# Designing a nanobody against a cyanobacterial plasmid stabilization protein

The target, a plasmid stabilization protein from Cyanophyceae: MQVEFRKTFKQDLRDIKDRKVLERIRAAIEEVENASSLLSVANVKSIQGHVGYYRIRIGDFRLGLYLDKSVVAFVRVLHRKEMYRYFP

The starting nanobody, numbered sequentially along its chain: QVQLQESGGGLVQAGGSLRLSCAASGREEDDFDMGWFRQAPGKEREFVAAISSDGSSTNYADSVKGRFTISRDNAKNTVYLQMNSLKPEDTAVYYCAAGIMIGDFFFIQYWGQGTQVTVSS

Predicted structure:
Amino acid sequence: MQVEFRKTFKQDLRDIKDRKVLERIRAAIEEVENASSLLSVANVKSIQGHVGYYRIRIGDFRLGLYLDKSVVAFVRVLHRKEMYRYFP
Amino acid sequence: QVQLQESGGGLVQAGGSLRLSCAASGREEDDFDMGWFRQAPGKEREFVAAISSDGSSTNYADSVKGRFTISRDNAKNTVYLQMNSLKPEDTAVYYCAAGIMIGDFFFIQYWGQGTQVTVSS
């Protein structure tokens, strides 16, 4: 699937210091790029009440995604406690 | 969309030098960190070098440090890889990449099509 990075996602990435979390995010992006369907990606769930919005679980972090046809926008990467406040 | 076009590949003798160029074009000319990856036959694509969007920070794979230099000309939206003291093991398809560097992690958003570099002994 085609992948895009929103400016908010790029900014969120700059705030992450944990190298293990950064590597898992990189691996998750590659998995999405190689996937034919977003729901086939590990640890993906849709966000209830928000059509087209998904998240990927990475430890205590969440990747916030938006799917438009075959393009997956990476919108946010936040700690799970912050996710409800800022995403969608 | 951003399109990346590599040039400057070719055949060169061991110990020689080659300069690769990557021109970026498209409607979304966001400030990208830029880099080079390479893929030898039968091997995984591997990181070579990266440069920050303003040119202030560079990273190199250990295998190329001291021999390769990455630079950029933002007025031309072009990144360069100067490859000196080339070895047969540098033989690969070289790919330009655009994205974001966080520490030594390079998160790639766009890939070029690749240019062949062949180093003969």

Every structure and binding outcome here is a computer prediction, not a measurement.

## CDR3 beside the target's strand and helices

We begin with I108T, in the binder's CDR3, where Ile108 only grazes the target's Phe5 and Glu33. Computed binding goes up, and this mutant becomes the incumbent. Threonine brushes the same residues, plus Val3 and Ile29. Perhaps a smaller, polar side chain sits more comfortably near a carboxylate.

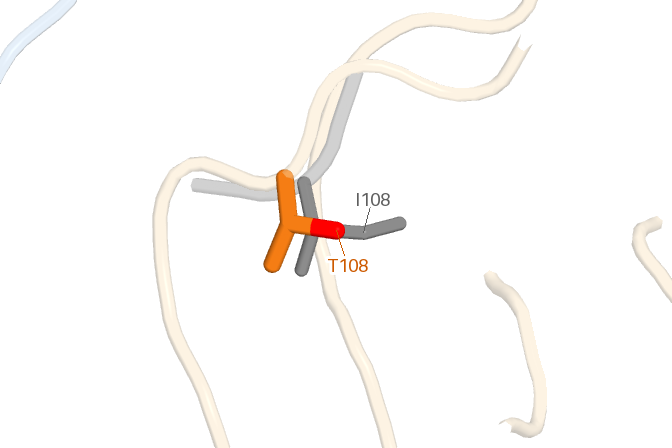
I108T, with no target residue close enough to draw; close-ups show old side chains in gray, new ones in orange and target residues in blue. Here and below, any dashes link polar atoms that lie close in one sampled model; the text follows the consensus of the predictions, so the two can differ.

Next door, F107P replaces a ring that lies against the target's Phe5, Leu13, Leu22, Ile25, Arg26 and Ile29. The substitution is predicted to destabilize the complex severely, and no reliable pose emerges. Proline probably cannot fill this largely hydrophobic pocket, and it also constrains the backbone.

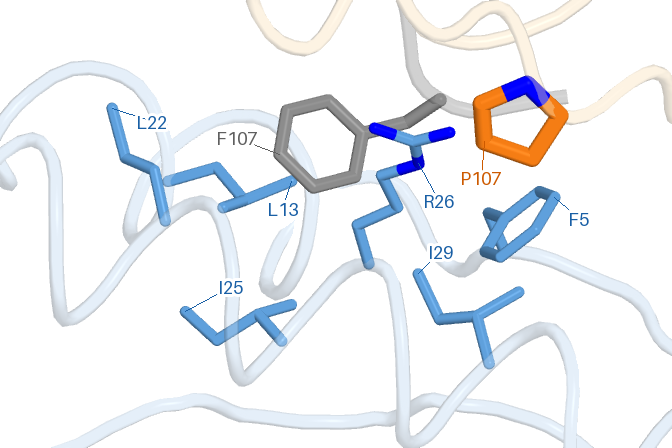
F107P with the target's Phe5, Leu13, Leu22, Ile25, Arg26 and Ile29.

Now consider Q109R. The binder's Gln109 rests on Glu4 and Phe5 of the target's strand. Computed binding goes down. Arginine contacts Val3 and Phe5 and hydrogen-bonds to the Val3 backbone, but the binder shifts. Its Asp30 loses a salt bridge to target Lys10, and its Trp111 loses a hydrogen bond to target Glu33. Accommodating the long side chain seems to cost more than it earns.

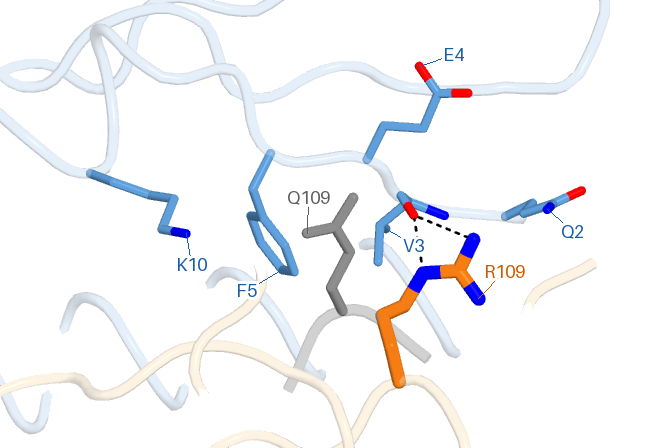
Q109R with target residues Gln2, Val3, Glu4, Phe5 and Lys10.

F106E+Q109E changes that same glutamine along with binder Phe106, which just brushes the target's Arg26. Here computed binding falls sharply, leaving no trustworthy pose. Glu109 might repel the target's Glu4, or the loop might need its ring; we cannot separate the two.

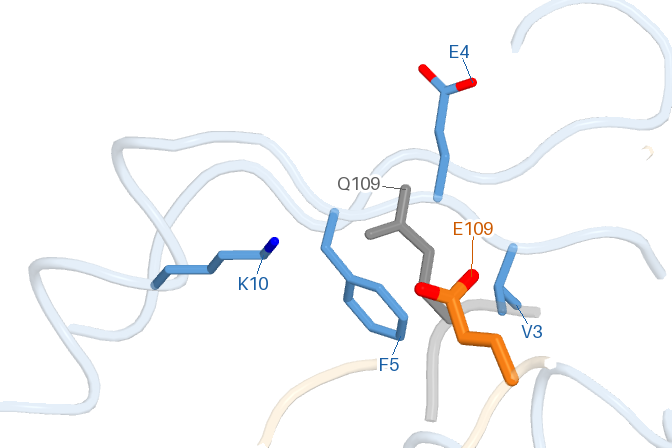
Q109E with the target's Val3, Glu4, Phe5 and Lys10.

D30E+F107W lengthens CDR1's Asp30, which pairs with the target's Lys7 and Lys10, and enlarges the ring in the hydrophobic pocket. Computed binding is about unchanged, so the incumbent stays. The pose does move: Glu30 of the binder has no lasting partner, and Trp107 lies against the target's Phe5, Ile29, Glu30 and Glu33. Binder Ile102 and Phe105 gain contact with target Arg26, while packing on Arg14 and Arg19 is lost. Gains and losses may simply cancel.

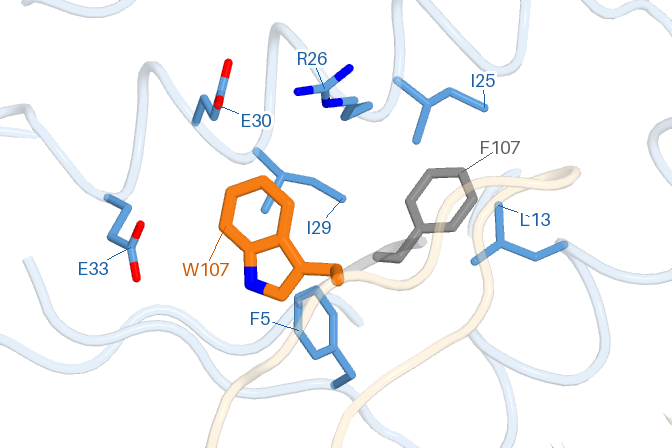
F107W with target residues Phe5, Leu13, Ile25, Arg26, Ile29, Glu30 and Glu33.

What about Q109A, trimming the glutamine that lies on the target's Glu4 and Phe5? Computed binding holds roughly steady, and the substitution is set aside. Alanine keeps only the Phe5 contact, suggesting that the amide adds little.

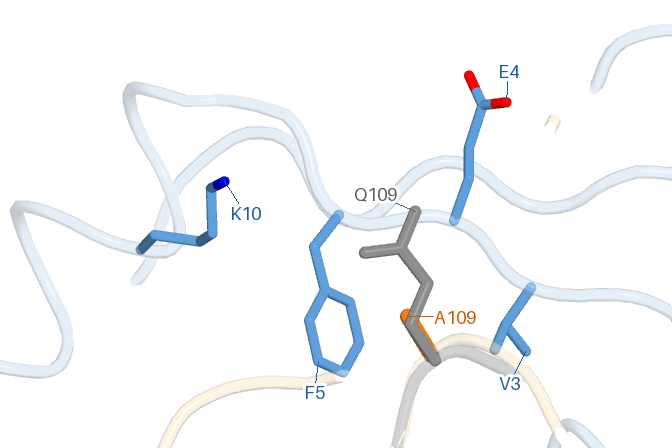
Q109A with the target's Val3, Glu4, Phe5 and Lys10.

## The helical face and the CDR1 edge

F105K alters a binder ring that covers Arg19, Leu22 and Glu23 on a target helix. The prediction is a strongly destabilized complex, with no dependable pose. Although lysine could in principle pair with Glu23, it probably serves poorly as a cover for Leu22, and it brings positive charge near Arg19.

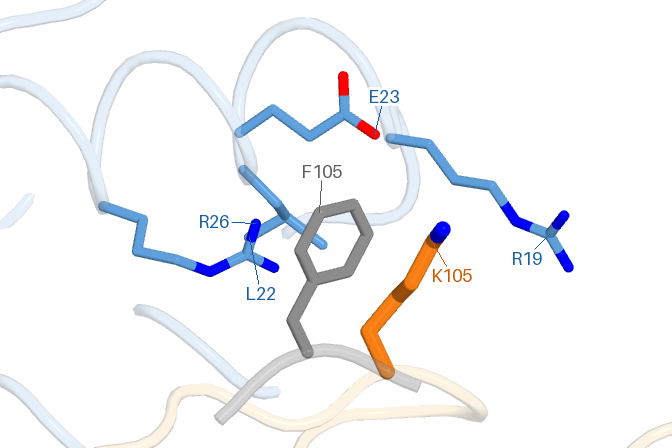
F105K with the target's Arg19, Leu22, Glu23 and Arg26.

Over in CDR1, F32N replaces a ring that barely reaches the target's Lys10. Computed binding hardly moves, and we keep the incumbent. Asparagine touches Lys10 just as lightly. Binder Gln109 gains a hydrogen bond to the target's Phe5 backbone, while the Asp30 salt bridge to Lys10 and Ile100's contact with target Arg14 disappear. This edge appears forgiving.

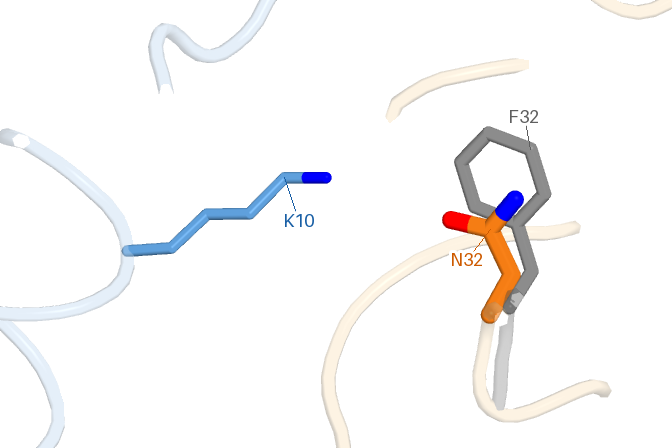
F32N beside the target's Lys10.

I102L+F106V changes binder Ile102, which sits on the target's Leu13 and Arg14, and Phe106, at the fringe of Arg26. Computed binding goes far down. Both new residues keep the old contacts. Elsewhere, binder Asp33 gains a salt bridge to target Arg14 and Phe105 reaches Arg26, but Ile100 leaves Arg14 and Trp111 releases Glu33. Altered branching may reshape the loop, though neither substitution can be singled out.

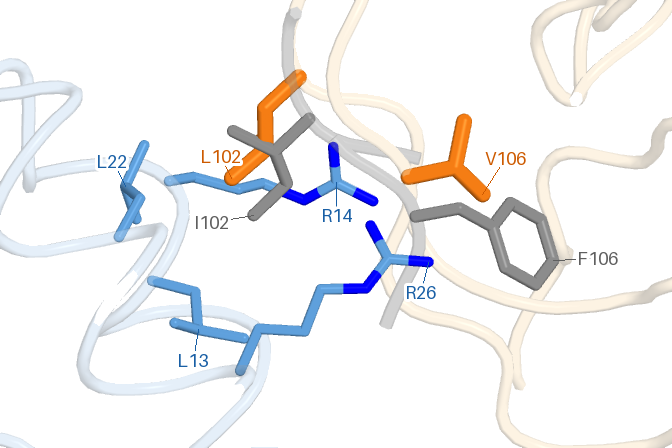
I102L+F106V with target residues Leu13, Arg14, Leu22 and Arg26.

In D104G+Q109R, the binder gives up Asp104, which forms a salt bridge with the target's Arg19, and Gln109, on Glu4 and Phe5. This pair is predicted to destabilize the complex greatly, and no pose is credible. Q109R alone does less harm, so losing the salt bridge, or loosening the loop with glycine, probably adds to the damage.

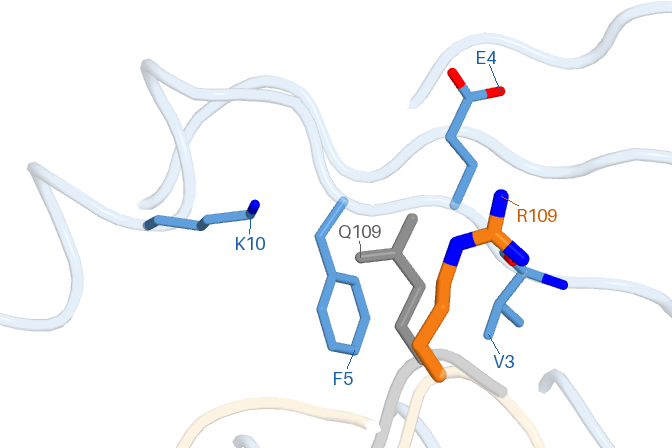
Q109R with the target's Val3, Glu4, Phe5 and Lys10.

F105L returns to the ring over the target's Arg19, Leu22 and Glu23. It is predicted to stabilize the complex, and the incumbent now carries I108T+F105L. Leucine touches the same residues. Unlike lysine it stays nonpolar, and its compact shape may fit against the helix better than a ring does.

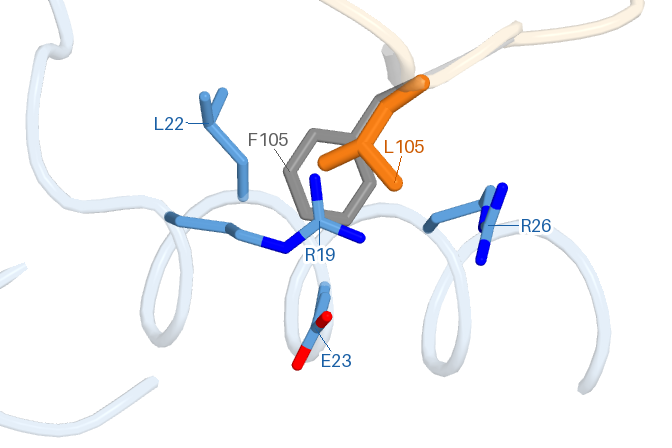
F105L with the target's Arg19, Leu22, Glu23 and Arg26.

E28T+Q109A combines a change at CDR1's Glu28, which has no persistent target contact, with trimming the glutamine on the target's Glu4 and Phe5. Up goes computed binding, and both substitutions join the incumbent. Thr28 still has no stable partner, and Ala109 touches Phe5. Q109A alone was neutral in the earlier background, which hints at a role for E28T or the combination, but the contacts offer no explanation.

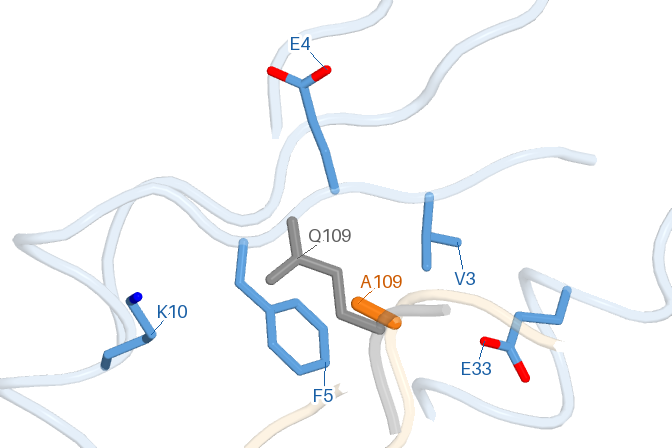
Q109A with target residues Val3, Glu4, Phe5, Lys10 and Glu33.

## The CDR3 core and its flanks

I100G+T108L removes the binder side chain lying across the target's Phe5, Lys10 and Arg14, and enlarges the threonine that skims Val3, Phe5, Ile29 and Glu33. Computed binding drops steeply, and the pose becomes uncertain. Glycine could leave a cavity, and leucine restores hydrophobic bulk near Glu33; either or both may be responsible.

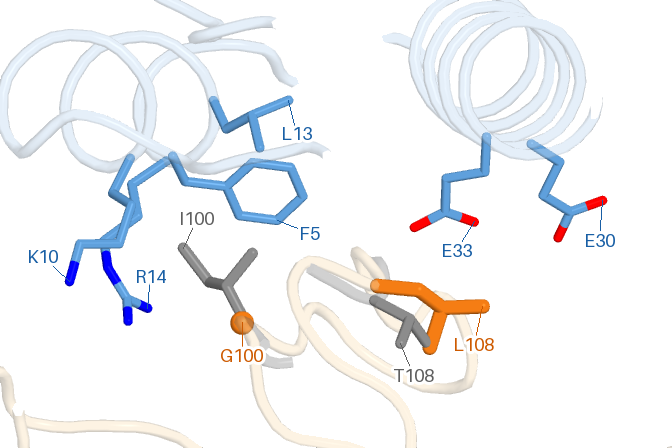
I100G+T108L laid onto the earlier design's pose, with the target's Phe5, Lys10, Leu13, Arg14, Glu30 and Glu33.

I102M swaps the isoleucine on the target's Leu13 and Arg14 for a flexible chain. The complex is predicted to be about as stable as before, so isoleucine stays. Methionine also reaches Leu22, and binder Ala109 and Tyr110 pick up contacts with target Gln2. The site apparently tolerates another hydrophobic shape without rewarding the extra reach.

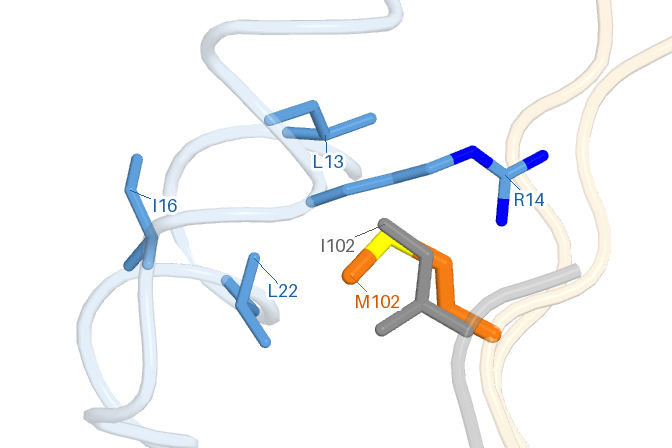
I102M with the target's Leu13, Arg14, Ile16 and Leu22.

With F106L, we change only the ring that grazes the target's Arg26. Computed binding goes down. Leucine grazes Arg26 too, so target contacts do not explain the loss. Phenylalanine may help hold the binder's own loop in shape.

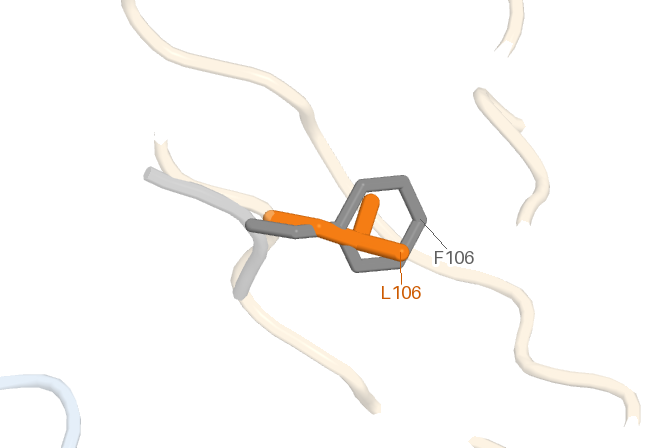
F106L, with no target residue near enough to be drawn.

F107P now appears in the current incumbent, where the ring still meets the target's Phe5, Leu13, Leu22, Ile25, Arg26 and Ile29. Again, computed binding falls a long way. This time we have a pose, a shifted one, with proline touching only Arg26 and Ile29. Binder Ile100 gains Leu13, but Ile102, Ala109 and Trp111 lose Arg14, Phe5 and Glu33, respectively. The ring seems to anchor the whole loop.

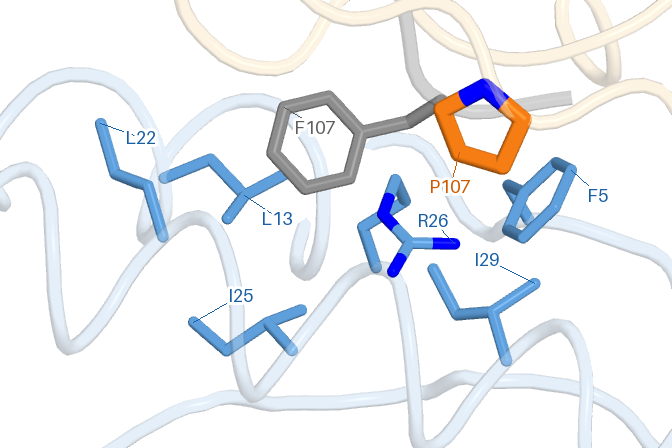
F107P with target residues Phe5, Leu13, Leu22, Ile25, Arg26 and Ile29.

Y110M replaces a binder tyrosine in light contact with the target's Val3 and Glu4. Computed binding stays essentially level, and the incumbent stands. Methionine brushes only Val3, as we might expect of a peripheral position that contributes little.

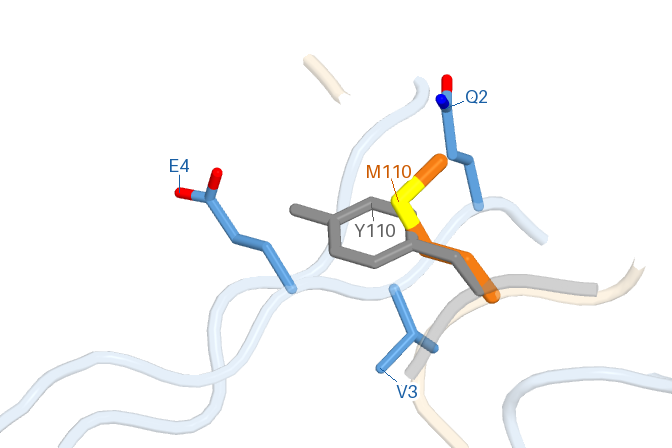
Y110M with the target's Gln2, Val3 and Glu4.

F106D puts an acid in place of the ring at the fringe of the target's Arg26. It is predicted to destabilize the complex badly. Aspartate does form a salt bridge with Arg26, and binder Ile102 gains target Leu22, yet Trp111 loses its bond to Glu33. Every mutant lacking Phe106 has fared worse, which supports the inference that this ring has a structural job an ion pair cannot replace.

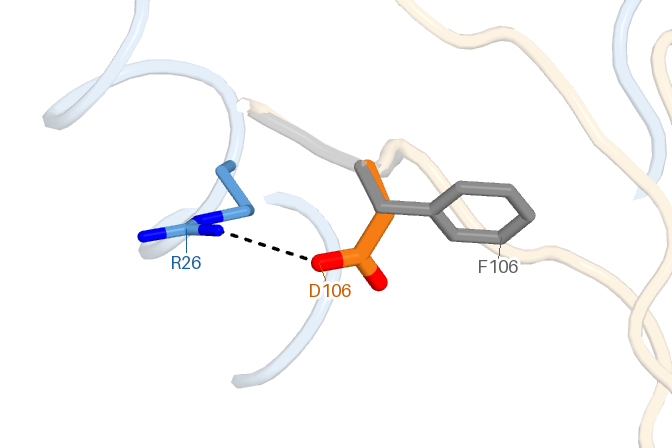
F106D beside the target's Arg26.

L105Y puts a phenol where the binder's leucine covers the target's Arg19, Leu22 and Glu23. Computed binding goes down heavily. Tyrosine touches the same residues, so the contacts alone do not say why. With leucine ahead of phenylalanine, and lysine and tyrosine far behind, the site seems to prefer a compact side chain without a polar tip.

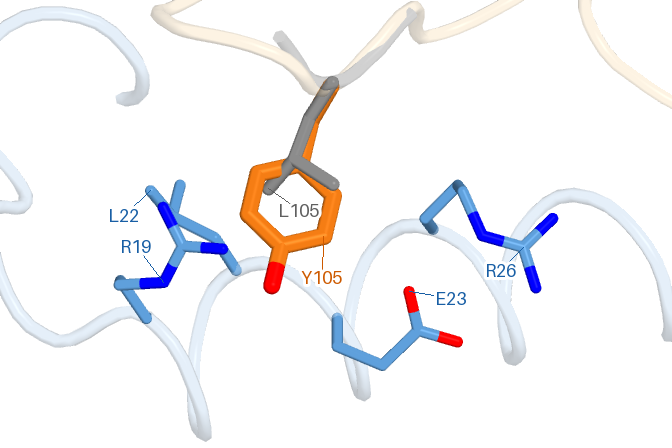
L105Y with the target's Arg19, Leu22, Glu23 and Arg26.

## What this target wants

The best design carries E28T+F105L+I108T+Q109A. Its computed binding is far above that of the start, and its interface is predicted with confidence.

Its sequence: QVQLQESGGGLVQAGGSLRLSCAASGRTEDDFDMGWFRQAPGKEREFVAAISSDGSSTNYADSVKGRFTISRDNAKNTVYLQMNSLKPEDTAVYYCAAGIMIGDLFFTAYWGQGTQVTVSS

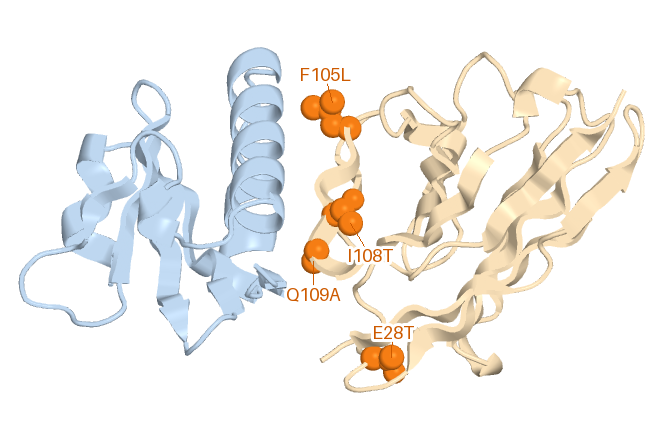
The whole final complex, with the target pale blue, the binder pale orange and side chains that differ from the start as orange spheres.

The predictions favor an interface carried by a mostly hydrophobic CDR3. The binder needs a large ring at 107, ideally phenylalanine, against the target's Phe5, Leu13, Leu22, Ile25, Arg26 and Ile29. Around it, keep Ile100 across Phe5, Lys10 and Arg14, isoleucine or methionine at 102 on Leu13 and Arg14, and leucine at 105 over Leu22. At the rim, binder Asp104 pairs with target Arg19, and framework Trp111 hydrogen-bonds to Glu33. Positions 100, 104 and 111 were never changed alone, so their importance is less certain.

The predictions also favor threonine at binder position 108, accept alanine at 109, and call for keeping Phe106 despite its slight contact. They argue against proline at 107, lysine or tyrosine at 105, and arginine at 109, and against trading the ring at 106 for a salt bridge.